The starting design is a nanobody modelled against a DUF6683 family protein from Halomonas desiderata.

Target sequence: MASQFDELLRYNQMDPTDLADALTAYTVVMWLVANDRLDGQSDPARLKAVSEQIGPQFRAAPELRSLSPEQRAAEYERVAAMSLYGIAAYTAFEQKGDRSAKAELQAAAQESMQRVGWDLAALDITHRGFKPRR

Starting nanobody: QVQLQESGGGLVQAGDSLRLSCTTSGSIFRLLEVGWFRQAPGEEREFGASITASGRTNYADSVKGRFTISRDNAKNTVYLQMNSLKAEDTAVYYCAARHILSLNRGGEYPYWGQGTQVTVSS

Predicted complex (target, then binder):
């Protein structure tokens, strides 16, 4: 059946066959984890604005448009796994009050995105999408 | 698809306690924030309590200190423990759920149960 990540994308009116949508969701999850905003504190309107900002950027990216079907499938599986792990780990560590484990998860989220050029700690969300944090 | 089923409602006396259950039929329960709402005859549906995926709780002022919301991830169930019940608590109680991650959707609850009647006699 559909995976939990496919259901997450469909719940958000996104296409589980679209790698750009998968990368969009992944980027937002990593930002929310890194900034301690995943559970109960997110602003849906601002997150929608971020999705509308970064989705087209992923869709237009030459490095993504040049991937083979096999490479796309592999990348989809990777971001699905990372997204679901980030959510599950964050919520479990929050529930347990395990600050050390949560901090390690947050650092990993920040590091993984910095490798592809996103400094999550340097970004805020606004009604116009991501903006540099002061 | 998320389906929600309430249970545990009934007729009780003022001062009694009652525990409501909301069970999900989906594989994504651990990703859900669940809330309890209630609607008395002739009134608008009002928020009672909510619990996030990590277990953070929020309560309406009218029920603080008397109601406790909790979740059991192993049973895919959210509970509402209602203590010191009053006649004013008489209502149909609904559970509702939404995903922890909402990107292209408002903060509304898209999943609702059918409701369970709680009647508190004085």
């Amino acid at each position: 059946m559909a995976s939990q990540f496919d259901e997450l994308l469909r719940y958000n009116q996104m296409d589980p066959t679209d790698l750009a949508d998968a990368l969009t969701a992944y980027t937002v999850v990593m930002w929310l984890v890194a900034n301690d905003r995943l559970d109960g504190q997110s602003d849906p309107a601002r997150l929608k604005a971020v999705s509308e900002q970064i989705g087209p950027q992923f869709r237009a990216a030459p490095e993504l448009r040049s991937l083979s079907p096999e490479q796309r499938a592999a990348e989809y599986e990777r971001v699905a796994a990372m997204s679901l792990y980030g959510i599950a780990a964050y919520t479990a560590f929050e529930q347990k009050g395990d600050r050390s484990a949560k901090a390690e998860l947050q650092a990993a989220a920040q590091e993984s995105m910095q490798r592809v050029g996103w400094d999550l700690a340097a970004l805020d969300i606004t009604h116009r999408g991501f903006k540099p944090r002061r | 698809q998320v389906q929600l089923q309430e249970s545990g409602g009934g007729l009780v006396q003022a001062g009694d306690s009652l525990r409501l259950s909301c069970t999900t039929s989906g594989s994504i329960f651990r990703l859900l924030e669940v809330g309890w709402f209630r609607q008395a005859p002739g009134e608008e549906r009002e928020f009672g309590a909510s619990i996030t995926a990590s277990g953070r709780t929020n309560y309406a002022d009218s029920v603080k200190g008397r109601f406790t919301i909790s979740r059991d991830n192993a049973k895919n169930t959210v509970y509402l423990q209602m203590n010191s019940l009053k006649a004013e608590d008489t209502a149909v109680y609904y559970c509702a759920a939404r995903h922890i991650l909402s990107l292209n959707r408002g903060g509304e609850y898209p999943y609702w149960g059918q409701g369970t009647q709680v009647t508190v006699s004085s």

Numbering runs sequentially along each chain rather than by an antibody scheme. The nanobody's CDR3 loop lies over the target's Leu8, Tyr11 and Asn12, with its own Leu101 and Leu103 reaching a greasy patch around target Val28 and Val29. CDR2 hydrogen-bonds to Asp39 in a target loop. All structures here, and every gain, loss or neutral effect, are computed rather than measured.

What happens with T52R, L101I and P110G together? In the binder, Thr52 hydrogen-bonds to target Asp39, Leu101 packs against target Leu8 and Val29, and Pro110 rests on target Tyr11. The mutant is expected to enhance affinity and becomes the running best, so all three mutations carry forward. Arg52 bonds to the Asp39 backbone, Ile101 additionally reaches target Ile87, and Gly110 makes a backbone hydrogen bond to Tyr11. Removing proline's ring may let CDR3 settle closer, though no mutation can be credited alone.

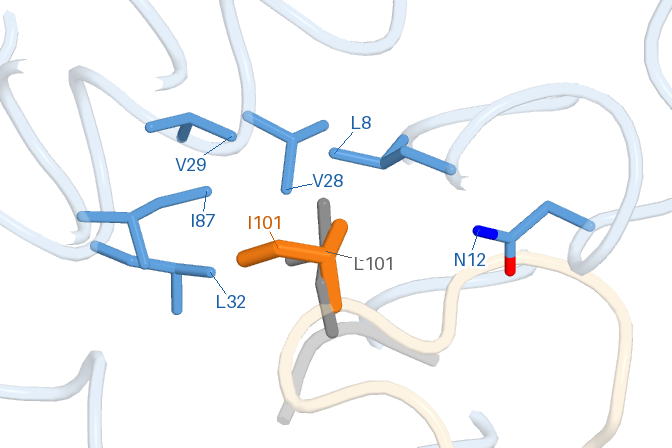
L101I near target Leu8, Val29 and Ile87, with the old side chain gray, the new one orange and target residues blue. The close-ups each come from a single predicted structure, whose polar contacts are dashed; the text follows the consensus of the predictions, so the two can differ.

How do R98S, N104I and G110N fare? Arg98 only grazes target Tyr11, Asn104 hydrogen-bonds to target Asn12 and Ser51, and Gly110 bonds to Tyr11. This mutant ranks far worse than the running best and has no reliable pose. Isoleucine cannot supply asparagine's side-chain hydrogen bonds, and the loop may need glycine's flexibility.

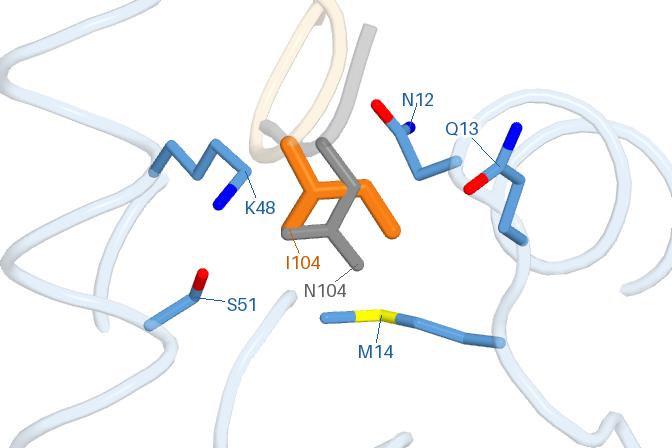
N104I beside target Asn12, Lys48 and Ser51.

What about A53L with I101Y? Ala53 brushes target Thr91 and Gln95, while Ile101 sits among target Leu8, Val29 and Ile87. Predicted binding is much weaker, and no dependable placement emerges. Tyrosine may be too large or polar for this hydrophobic hollow, although Leu53 could contribute.

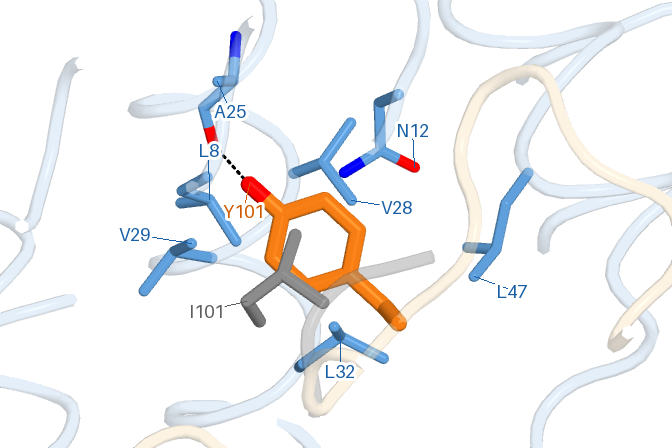
I101Y among target Leu8, Val28, Val29 and Leu32.

Where do S27T, R52Y and R56Q lead? Ser27 in CDR1 has a backbone hydrogen bond to target Gln4, Arg52 holds the target's Asp39 backbone, and Arg56 forms salt bridges with Asp39 and target Glu94. The combination is expected to hurt badly. Thr27 keeps only glancing contact, Tyr52 and Gln56 turn to target Gln41, and the binder's Ser54 loses its bond to Asp39. CDR2 letting go of Asp39 is a plausible cause, even though binder Arg30 picks up a salt bridge there.

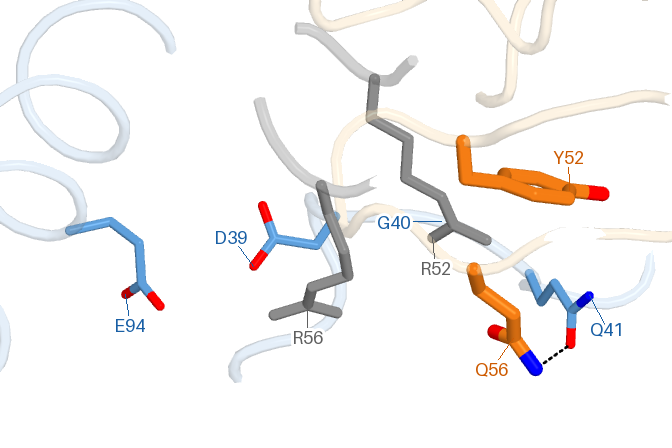
R52Y and R56Q with target Asp39, Gly40, Gln41 and Glu94.

What follows from S54A, S102Y and Y109H? Ser54 hydrogen-bonds to target Asp39, whereas Ser102 and Tyr109 only skim the target near Tyr11. The mutant ranks worse. Ala54 leans on target Glu94 but has no hydroxyl for Asp39, and His109 stays peripheral. Tyr102 packs against target Pro44 and Leu47, while binder Asn104 loses its bonds to target Asn12. The added packing apparently cannot repay the lost polar contacts.

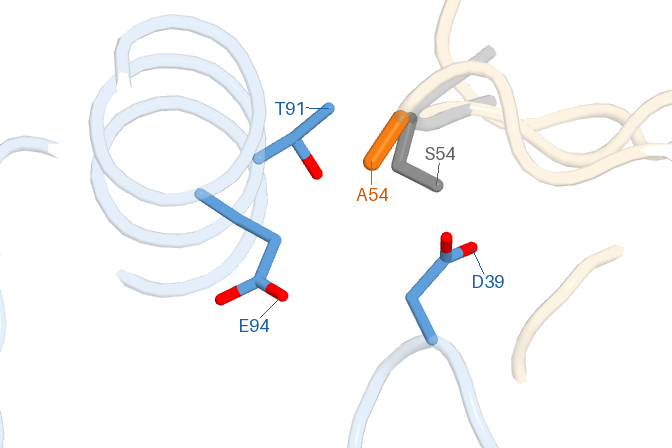
S54A near target Asp39, Thr91 and Glu94.

Does the picture change with R52N and R98D? Arg52 lies against target Asp39 and Gly40, and Arg98 hardly meets target Tyr11. Predicted binding is about the same, so the running best stays. Asn52 hydrogen-bonds to Asp39 and Asp98 to Tyr11, perhaps offsetting losses elsewhere. Positive charge seems dispensable at these two positions.

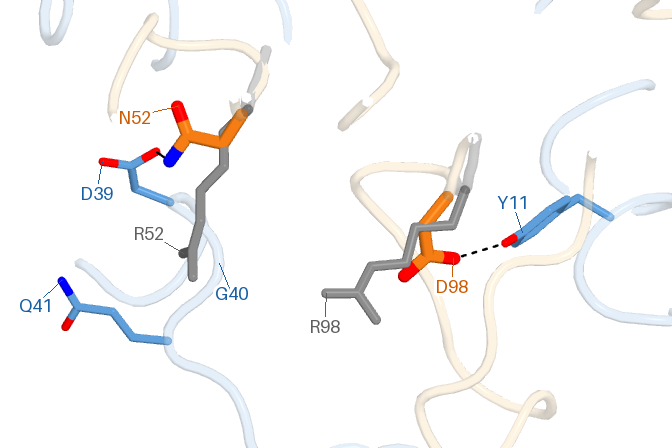
R52N and R98D with target Tyr11, Asp39 and Gly40.

How does the design respond to S27A, I101F and G110V? Ser27 bonds to target Gln4, Ile101 nestles by target Leu8 and Val29, and Gly110 bonds to target Tyr11. These mutations are predicted to diminish binding sharply, leaving the pose uncertain. Phenylalanine has no hydroxyl, so size may be the difficulty at 101, but branched valine could also strain the loop at 110.

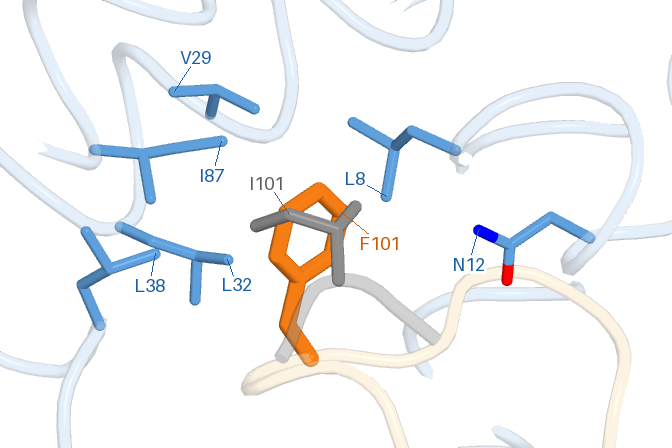
I101F among target Leu8, Val29, Leu38 and Ile87.

What do I100P, L103F and R105P do? Ile100 packs against target Leu38 and Ile87, Leu103 against target Asn12, Met14, Ala25 and Val28, and Arg105 both rests on target Tyr11 and bonds to its backbone. They are expected to reduce affinity. Both prolines make only faint contact, and Phe103 trades Ala25 for packing around target Leu47 and Ser51. Binder Asn104 also releases Asn12. Prolines restrict the backbone and lack an amide hydrogen, so they may distort CDR3.

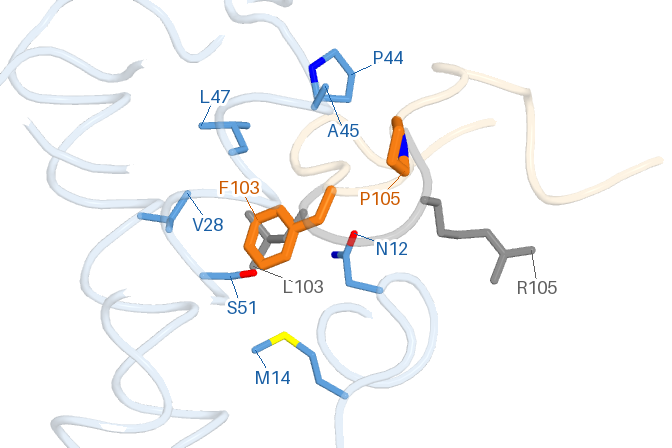
L103F and R105P near target Asn12, Met14, Val28 and Pro44.

And L103D with Y109M? Leu103 occupies the greasy patch by target Met14 and Val28, while Tyr109 sits at the fringe of target Tyr11. The mutant ranks about level and is not kept. Met109 remains marginal. Asp103 leaves the patch and hydrogen-bonds to the backbone of target Arg46, Leu47 and Lys48. Exposed amides near the start of a helix suit a carboxylate, which may compensate for the lost packing and for binder Asn104 and Arg105 losing hydrogen bonds.

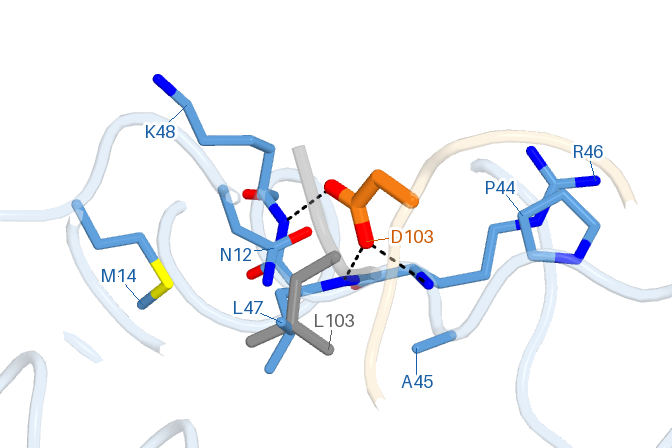
L103D beside target Arg46, Leu47 and Lys48.

What comes of I28L and G110S? Ile28 packs against target Gln4 and Glu7, and Gly110 makes its backbone bond to target Tyr11. Predicted binding is far weaker. Leu28 keeps the same partners, but Ser110 merely rests on Tyr11, and binder residues 99 to 101 lose some hydrophobic contacts. This suggests that even a small side chain at 110 displaces CDR3, though Leu28 is not cleared.

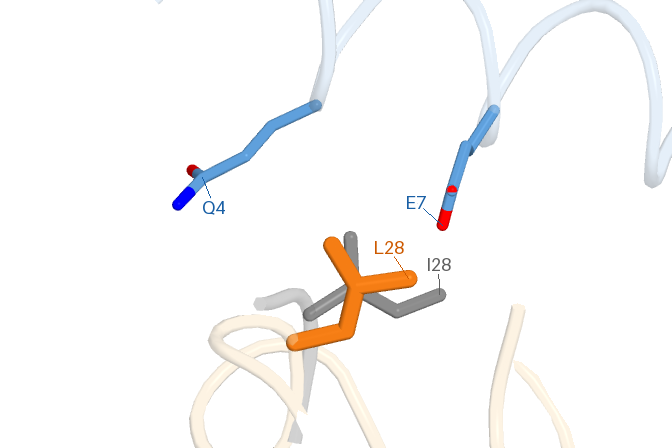
I28L against target Gln4 and Glu7.

How do I101F and S102F work out? Ile101 touches target Leu8, Val29 and Ile87, and Ser102 lightly meets target Tyr11, Asn12 and Leu47. The pair ranks much worse, with no trustworthy pose. Every mutant with an aromatic ring at 101 has lost its pose, pointing to limited room there, though each carries other mutations.

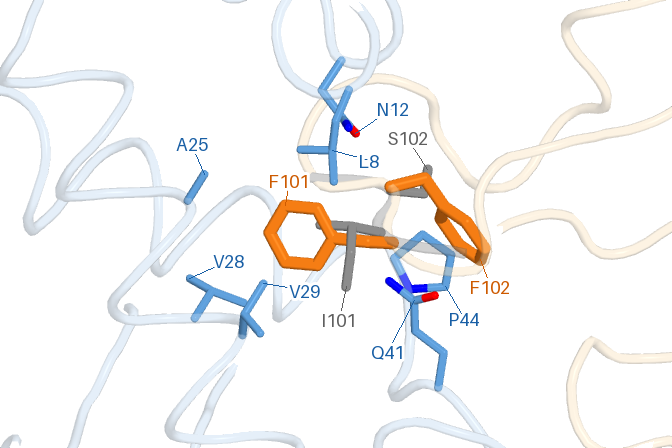
I101F and S102F near target Leu8, Asn12, Val29 and Pro44.

What is the effect of R52K and S54H? Arg52 bonds to the backbone of target Asp39, and Ser54 to its side chain. The mutant is expected to hurt. Lys52 preserves the backbone bond, while His54 packs against Asp39 and target Glu94 without hydrogen-bonding. As with alanine at 54, the missing serine bond is a likely cost.

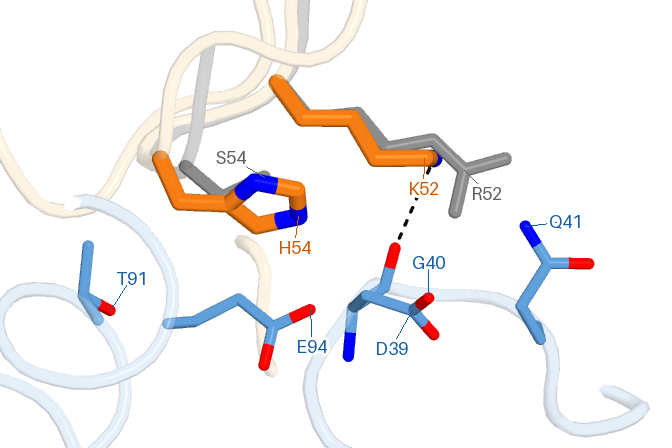
S54H and R52K with target Asp39, Gly40 and Glu94.

What if L103R, N104S and G107D are combined? Leu103 reaches target Ala25 and Val28, Asn104 bonds to target Asn12 and Ser51, and Gly107 grazes target Pro44. They are expected to reduce affinity greatly. The pose shifts: Arg103 stays by Asn12 but abandons Ala25 and Val28, Ser104 loses asparagine's bonds, and Asp107 finds no stable partner. Arginine probably suits neither the greasy patch nor the amides that aspartate used.

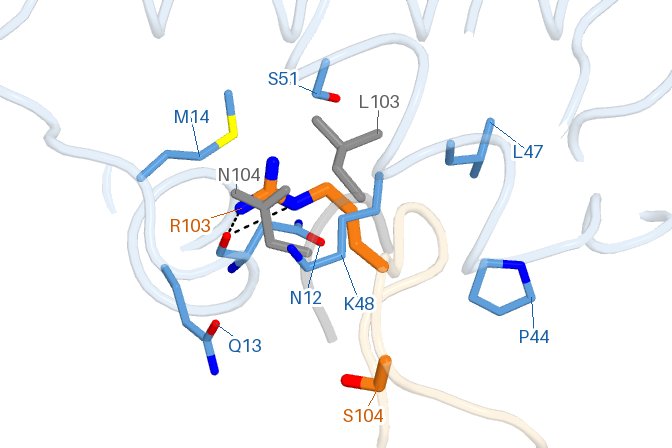
L103R and N104S near target Asn12, Met14, Lys48 and Ser51.

Do S27T and S102R make a difference? Ser27 has its backbone bond to target Gln4, and Ser102 only brushes target Tyr11, Asn12 and Leu47. Predicted binding is essentially unchanged, and the running best stands. Thr27 gives up that bond, and Arg102 makes only passing contacts. Both positions probably lie at the rim, where there is some freedom.

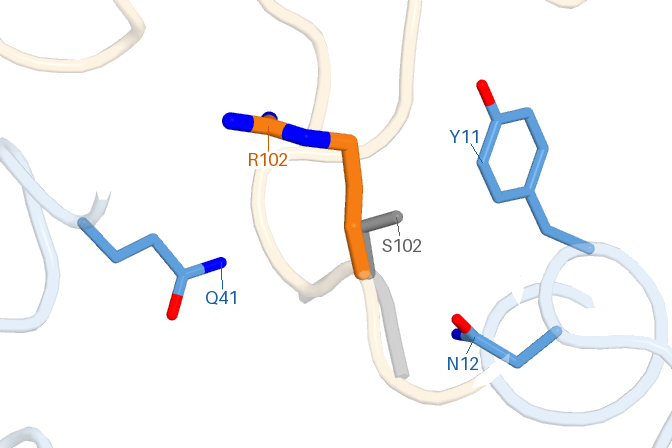
S102R near target Tyr11, Asn12 and Gln41.

Where do L31M and R56H leave the design? Leu31 in CDR1 packs against target Ile87, and Arg56 pairs with target Asp39 and Glu94. The mutant is predicted to boost binding and becomes the running best. Met31 spans target Gln4, Leu84 and Ile87, and binder Val2 and Ser27 gain packing nearby. His56 gives up the salt bridges. Flexible methionine may fill this surface better, and exposed salt bridges often contribute little, but the two mutations are not tested separately.

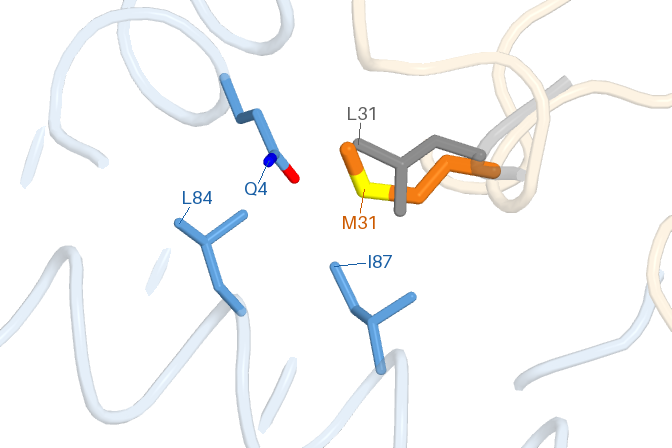
L31M against target Gln4, Leu84 and Ile87.

That mutant is the best overall, carrying L31M, T52R, R56H, L101I and P110G. It ranks far better than the start, and its predicted interface is moderately confident.

Final nanobody: QVQLQESGGGLVQAGDSLRLSCTTSGSIFRMLEVGWFRQAPGEEREFGASIRASGHTNYADSVKGRFTISRDNAKNTVYLQMNSLKAEDTAVYYCAARHIISLNRGGEYGYWGQGTQVTVSS

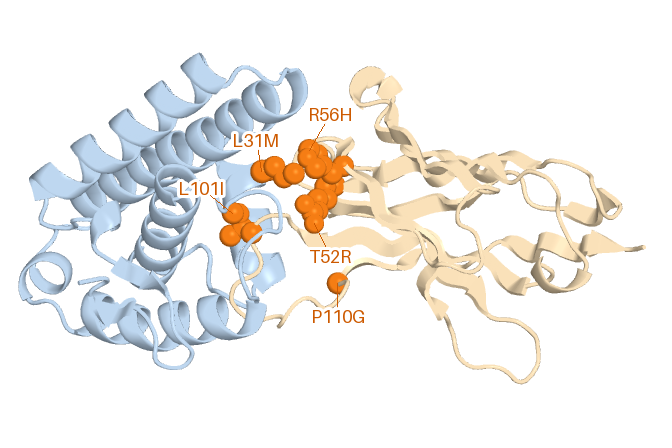
The whole final complex, with the target pale blue, the binder pale orange and side chains that differ from the start as orange spheres.

What does this target want from a binder? Since mutations always come in groups, each preference is an inference. The predictions favor aliphatic side chains on its hydrophobic surface: isoleucine at binder position 101 for target Leu8, Val29 and Ile87, isoleucine at 100 for target Leu38, and methionine at 31 for target Leu84 and Ile87. Position 103 takes leucine against target Met14, Ala25 and Val28, or aspartate against the nearby helix backbone.

They also favor hydrogen bonds around that core, with binder Asn104, Arg105 and Gly110 holding target Tyr11 and Asn12, and binder Ser54 and a donor at 52 holding target Asp39. Salt bridges from 56 appear optional, and 27, 102 and 109 allow some variety. The predictions argue against aromatic rings at 101, any side chain at 110, prolines at 100 and 105, arginine at 103, and replacing Ser54 or Asn104.